Mutating an antibody Fv against NrdH-redoxin

Target, NrdH-redoxin from an Actinomycetes bacterium: MTAVTYYGAEWCSDCRRSKKLMDTLGVAYLEQNVEESAELAAKAEAIAGRKNIPVIVFEDGVHLVEPSDADLYAELKIRGLAT

Starting Fv: VH: QVQLVQSGAEVKKPGSSVKVSCKASGGTYNNYAIGWVRQAPGQGLEWVGSVVSLLGVLNYARKFQGRVTITADKSSNIAYMELTSLRFEDTAVYYCARSDTNSDRKRSRQTPGEFQVWGQGTTVTVSS VL: QSALTQPPSASGSPGQSVTISCTGTYNDVGRLLYVSWYQQHAGKVPKLMIFEASNRPSGVPDRFSGSKSGNTASLTVSGLQAEDEADYYCSSYAPKLRTQVFGGGTKLTVL

Binder residues carry H: or L: for the heavy or light chain, numbered sequentially along each; unprefixed residues are the target's. The site ran from a helix bearing Ile47, past acidic Asp60 and along the Val62 to Val65 strand, to a helix bearing Glu75, Ile78 and Arg79. All structures and effects on binding were computed, not measured. Each candidate was built on and compared with the incumbent, the best design so far.

The first candidate, H:Y29S+H:T101E+H:D104G+H:Q110L, was predicted worse than the starting Fv. H:Ser29 lost the tyrosine's hydrogen bond and packing around Ile47, H:Leu110 loosened against His63, and H:Gly104 gave up a marginal Arg50 contact. New bonds from H:Glu101 to His63 and H:Lys106 to Asp14 apparently did not compensate.

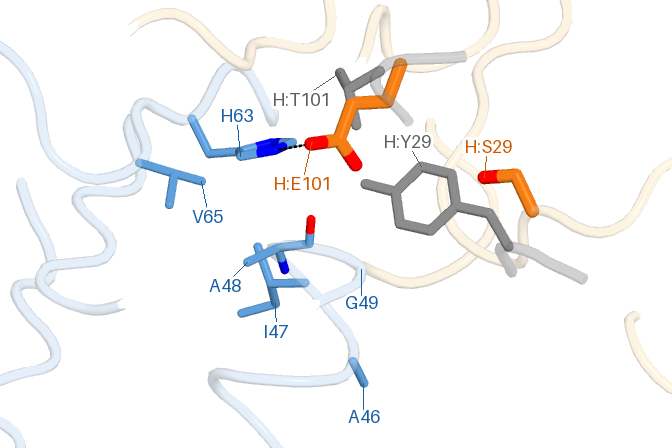
H:T101E and H:Y29S near Ile47 and His63, with old side chains gray, new ones orange and target residues blue. Throughout, dashed lines are the polar contacts of just the one model drawn; a bond that most other predictions lack is treated as absent in the text.

The model said H:T101P+H:G113F strengthened the interface, and it became the incumbent. In CDR-H3, H:Phe113 covered Val62, which glycine had not reached, while H:Pro101 only grazed His63. H:Ser108 gained Pro67 packing and a hydrogen bond to Asp71. Burying a hydrophobic strand residue and stiffening the loop could both have helped.

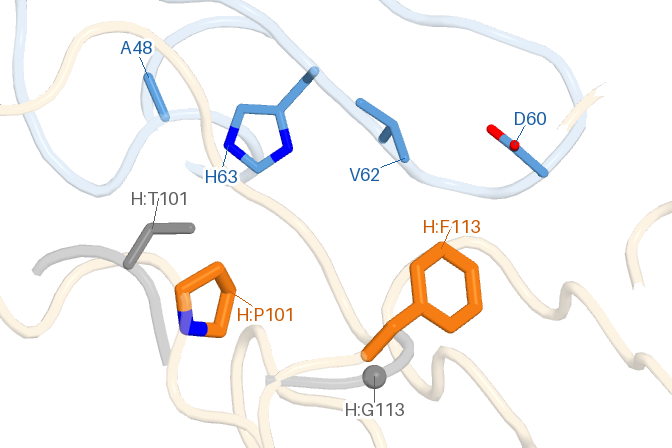
H:T101P and H:G113F with Asp60, Val62 and His63.

After H:N59H+H:T111V+L:R31L, the interface was plausibly as stable as before, and the incumbent stayed. H:His59 hydrogen-bonded to the Asp60 backbone, but H:Val111 left Val62 and L:Leu31 lost a faint Ile78 contact. The changes may have cancelled, or each mattered little.

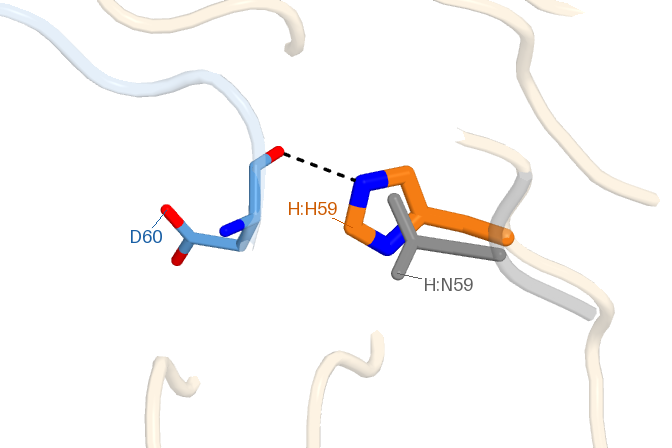
H:N59H beside Asp60.

Against the incumbent, H:P101Y+H:R109Y+H:F113W came out worse in prediction. H:Tyr101 added hydrogen bonds to Ala48 and Arg50, and H:Trp113 still covered Val62. H:Tyr109 kept the Leu64 contact but, being neutral, could not replace arginine's salt bridge to Glu75, the likeliest cost.

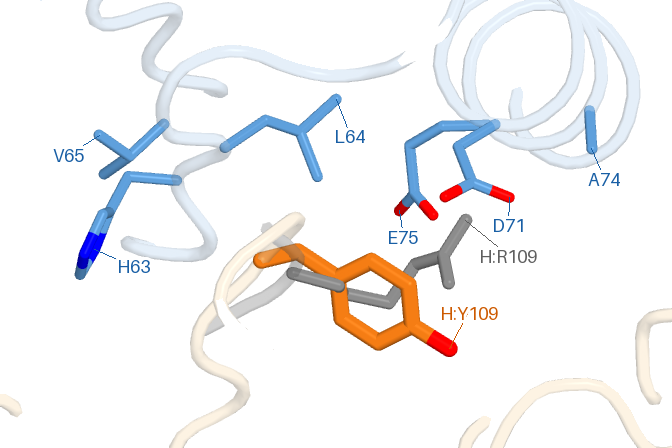
H:R109Y among Leu64, Asp71 and Glu75.

According to the model, H:R105K+H:T111S+L:L33H+L:K96R strengthened the interface, so it took over as incumbent. L:Arg96 still lay against Arg79 and added a hydrogen bond to the Ile78 backbone; exposed carbonyls at a helix end suit arginine's long donor side chain. H:Lys105 added packing against Arg50, L:His33 kept Ile78, and H:Ser111 eased off Val62 as H:Arg109 reached it. No single mutation could be credited.

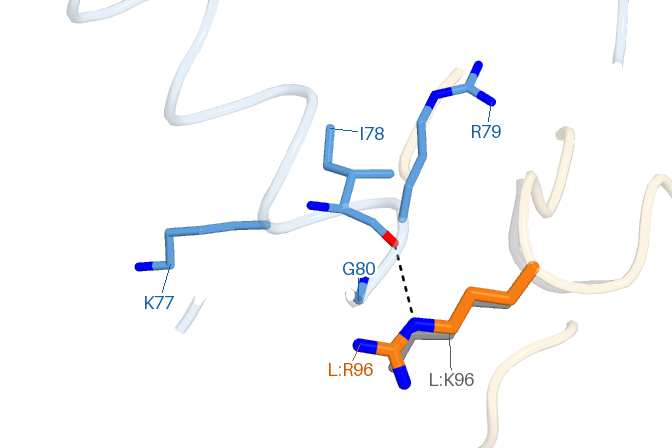
L:K96R beside Lys77, Ile78 and Arg79.

With H:L55F+H:K105Q+H:P112I, the modelled interface was plausibly less stable. H:Phe55 spread from Ile47 onto Val57 and Gly61, but its neighbour H:Leu54 lost Ala46. H:Gln105 traded packing against Arg50 for a hydrogen bond, and both H:Ile112 and H:Arg109 ended up off Val62. The bulkier residues may have disturbed an already close fit.

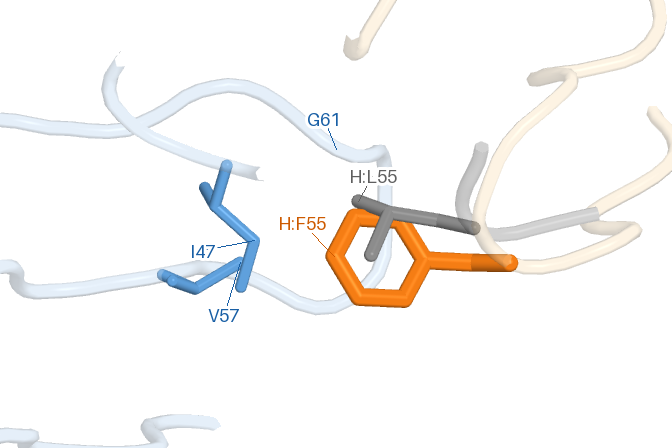
H:L55F with Ile47, Val57 and Gly61.

H:N31Y+H:V57Y+H:R109S was also predicted worse than the incumbent. H:Tyr57 broadened its coverage of the loop around Asp60. However, H:Tyr31 lost asparagine's hydrogen bond to the Ile47 backbone, and H:Ser109 was too short to hold Val62 and Leu64 and had no charge for Glu75. Those anchors probably outweighed the added surface.

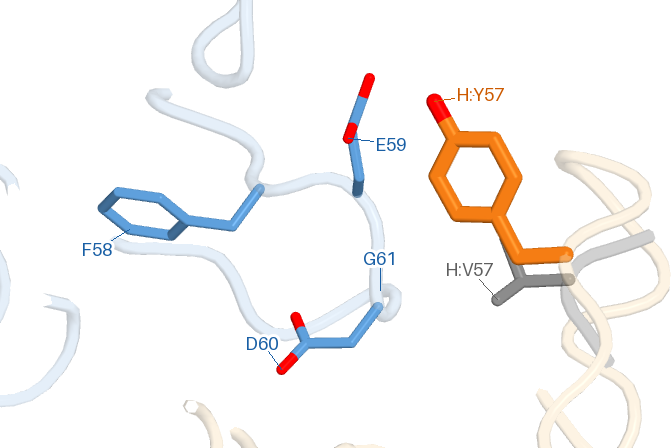
H:V57Y beside Glu59, Asp60 and Gly61.

The model had H:K105T+L:P95H+L:R98K weakening the interface. H:Thr105 let go of Arg50, and L:Lys98 lost arginine's contact with Asp60 despite keeping its charge, suggesting that reach and shape mattered. L:His95 gained a hydrogen bond to the Ile78 backbone, but L:Arg96 lost its own.

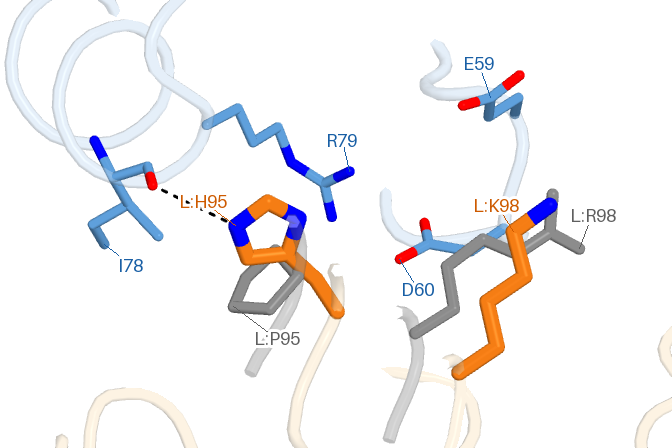
L:P95H and L:R98K with Glu59, Asp60, Ile78 and Arg79.

After H:S53M+H:V57I+H:F115Y, the computed interface was plausibly more stable, and this became the incumbent. H:Ile57, larger than valine by a methylene, extended the CDR-H2 contact from Asp60 to Glu59. Positions H:53 and H:115 made no lasting target contact before or after, so any contribution from them was presumably indirect.

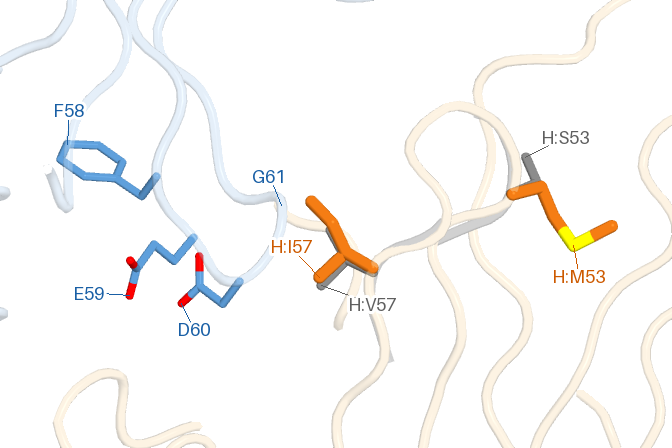
H:V57I and H:S53M, shown with Glu59, Asp60 and Gly61.

Relative to the incumbent, H:L55I+H:S108R+L:P95F was predicted far worse. H:Ile55 lost leucine's packing against Ile47, perhaps because it branches closer to the backbone. H:Arg108 kept the main-chain pairing with Val65 and bonded to the Glu66 backbone, but gave up serine's contacts with Pro67 and Asp71. L:Phe95 preserved proline's contacts, while L:Arg96 lost its bond to Ile78.

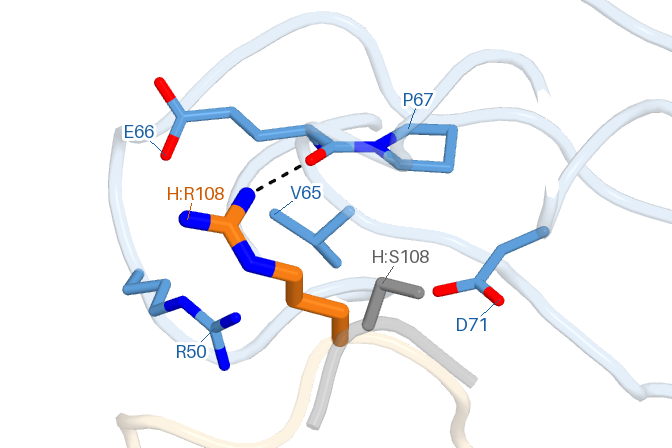
H:S108R among Val65, Glu66, Pro67 and Asp71.

The model said H:N31S+H:S108Q+L:R96L weakened the interface. H:Ser31 retained asparagine's hold on Ile47. H:Gln108, like arginine there, exchanged Pro67 and Asp71 for the Glu66 backbone, suggesting that this spot suited a small hydroxyl. L:Leu96 stayed against Arg79 but had no side-chain donor for the Lys77 and Ile78 carbonyls.

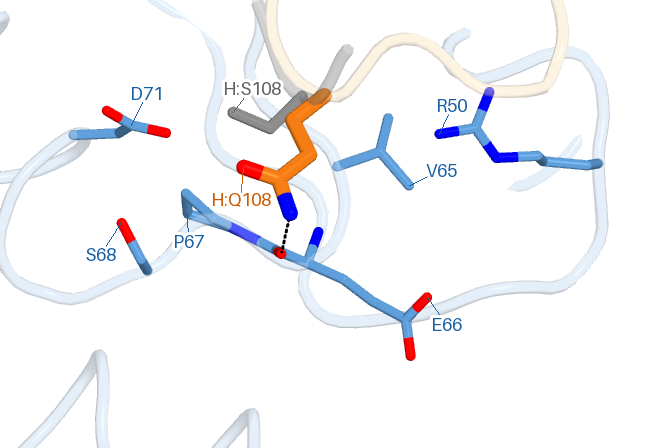
H:S108Q among Val65, Glu66, Pro67 and Asp71.

H:N31I+H:R109M+H:F113G left the modelled interface plausibly much less stable. H:Ile31 came away from Ile47, and H:Gly113 uncovered Asp60 and Val62. H:Met109 was long enough to keep Leu64 but lost Val62 and the Glu75 salt bridge, so a long nonpolar chain seemed an incomplete substitute for arginine.

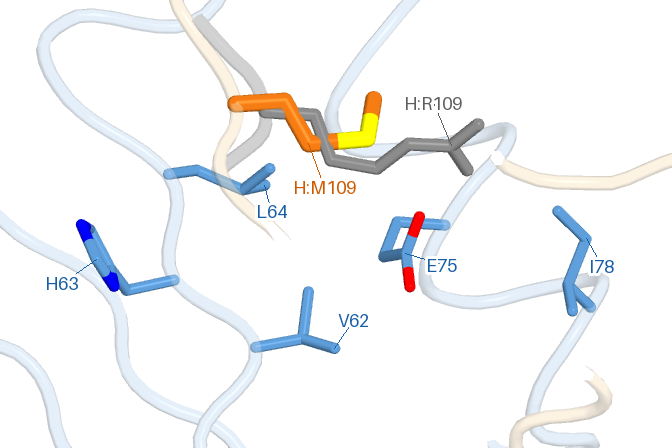
H:R109M with Val62, Leu64 and Glu75.

Against the incumbent, H:N102P+L:Y34I was predicted equivalent and was not kept. H:Asn102 had only skimmed the target in this comparison, as did the proline. L:Ile34 dropped tyrosine's hydrogen bonds to Glu75 and Arg79 and most of its Val62 contact. Those bonds were apparently dispensable, perhaps because water could satisfy the charged side chains equally well.

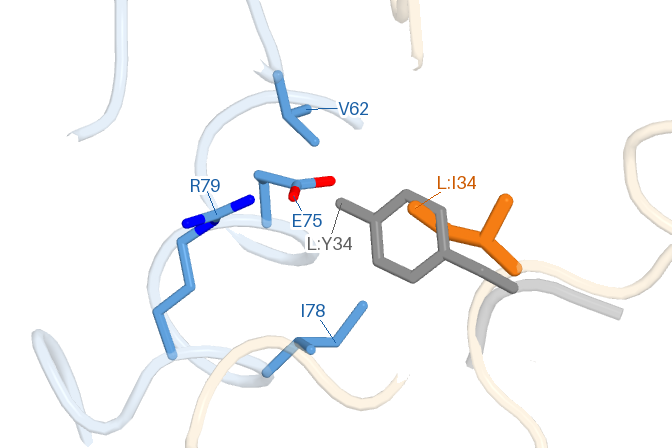
L:Y34I with Val62, Glu75 and Arg79.

By the model's account, H:Y29F+H:Q110H+L:Y34K strengthened the interface, making it the incumbent. H:His110 kept glutamine's main-chain pairing and packing with His63, and added Val65 packing and a hydrogen bond to Arg50. H:Phe29 left Gly49 and L:Lys34 left the target altogether, while H:Lys105 reached Gly49 and H:Arg109 settled against Glu75. A ring able both to pack and to hydrogen-bond was the most evident gain, though it was not tested alone.

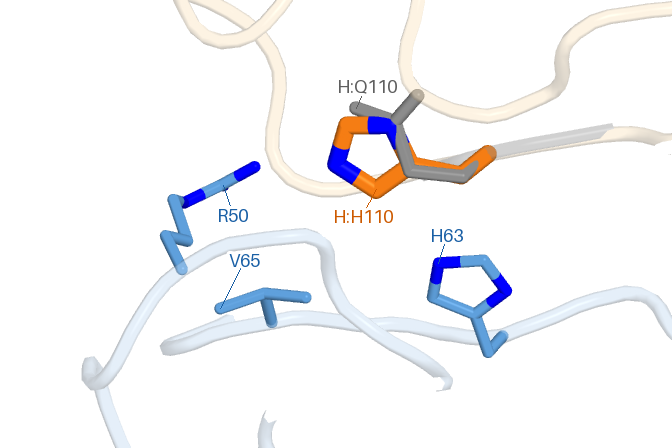
H:Q110H with Arg50, His63 and Val65.

After H:K105F+H:F113W+L:R98Y, the predicted interface was much less stable. H:Phe105 kept Arg50 but lost Gly49, and H:Trp113 only brushed Asp60 and Val62, which phenylalanine had covered. L:Tyr98 still contacted Glu59 and Asp60 but removed a positive charge beside these acids. H:Asn31 also detached from Ile47, hinting that the larger rings shifted the fit.

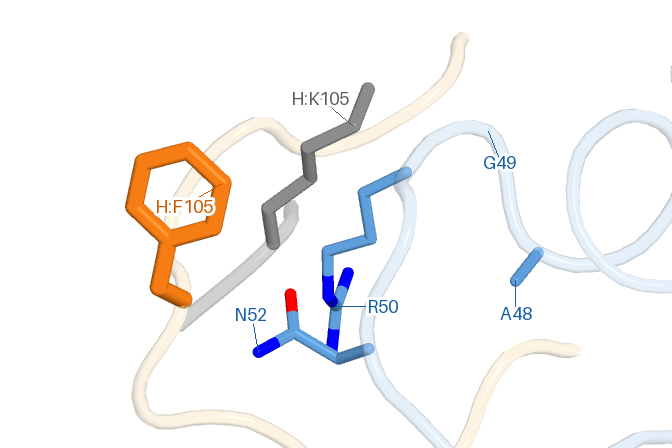
H:K105F beside Gly49 and Arg50.

H:P101L+H:R109A+H:F113W+L:P95V was predicted far worse than the incumbent. H:Ala109 surrendered the Glu75 salt bridge and nearly all of arginine's packing, probably the main loss. H:Trp113 held Val62 but not Asp60, and L:Val95 matched proline's contacts. H:Leu101 made a backbone hydrogen bond to His63, while H:Asn102 lost its bonds to Ala48 and His63.

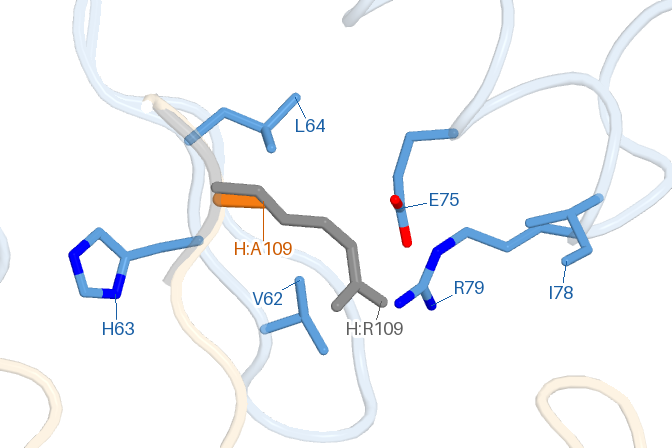
H:R109A with Val62, Leu64 and Glu75.

The model said H:N59G+H:N102D+L:R96Y weakened the interface greatly. In this incumbent, H:Asn102 hydrogen-bonded to His63 and the Ile47 and Ala48 backbone. Aspartate lost all of these, plausibly because it cannot donate to carbonyls and is repelled by them. L:Tyr96 lost the Ile78 bond and most of the Arg79 contact, H:Gly59 shed a faint Asp60 contact, and H:Lys105 came away from Gly49 and Arg50.

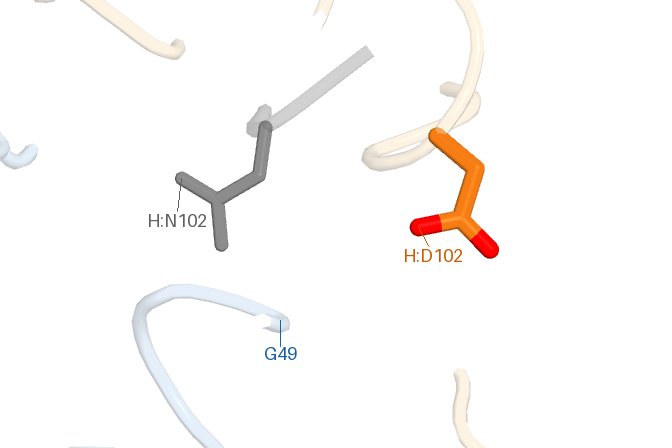
H:N102D near Gly49, with the old binder laid onto the new pose.

The best design overall was therefore the incumbent reached with H:Y29F+H:Q110H+L:Y34K, predicted to bind far better than the start and with a confidently modelled interface. It also carried H:S53M+H:V57I+H:T101P+H:R105K+H:T111S+H:G113F+H:F115Y+L:L33H+L:K96R.

Final Fv: VH: QVQLVQSGAEVKKPGSSVKVSCKASGGTFNNYAIGWVRQAPGQGLEWVGSVVMLLGILNYARKFQGRVTITADKSSNIAYMELTSLRFEDTAVYYCARSDPNSDKKRSRHSPFEYQVWGQGTTVTVSS VL: QSALTQPPSASGSPGQSVTISCTGTYNDVGRLHKVSWYQQHAGKVPKLMIFEASNRPSGVPDRFSGSKSGNTASLTVSGLQAEDEADYYCSSYAPRLRTQVFGGGTKLTVL

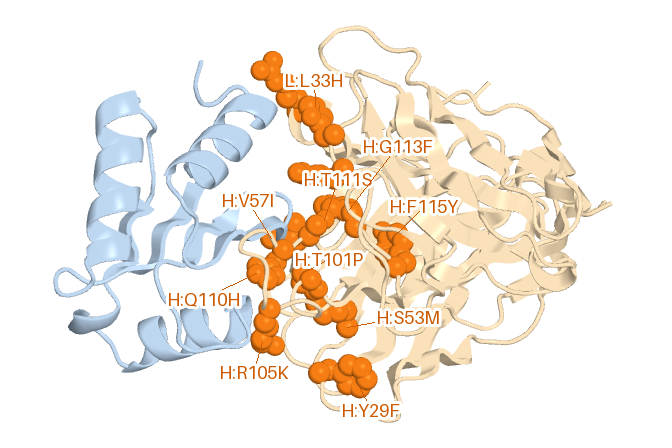
The whole final complex, with the target pale blue, the binder pale orange and side chains differing from the start as orange spheres.

Because mutations came in groups, the preferences at each position remained inferences. The predictions favored a CDR-H3 paired through its backbone with His63 and Val65. Along it they favored a small hydroxyl at H:108 for Asp71, arginine at H:109 to cross Val62 and Leu64 and pair with Glu75, histidine at H:110, and phenylalanine at H:113 over Val62. Prolines at H:101 and H:112 and lysine at H:105 completed that fit.

At the edges, they favored hydrogen-bond donors for exposed backbone carbonyls: a small polar residue at H:31 and asparagine at H:102 near Ile47, and arginine at L:96 near Ile78. Leucine at H:55 suited Ile47, while isoleucine at H:57 and arginine at L:98 suited the acidic Glu59 and Asp60 loop. The tyrosine at L:34 and threonine at H:111 appeared replaceable.

The changes to avoid, on these predictions, were removing the arginine at H:109, enlarging H:108, putting tryptophan or glycine at H:113, and placing an acid at H:102. Extra contacts from bulky aromatics did not rescue candidates that gave up existing anchors.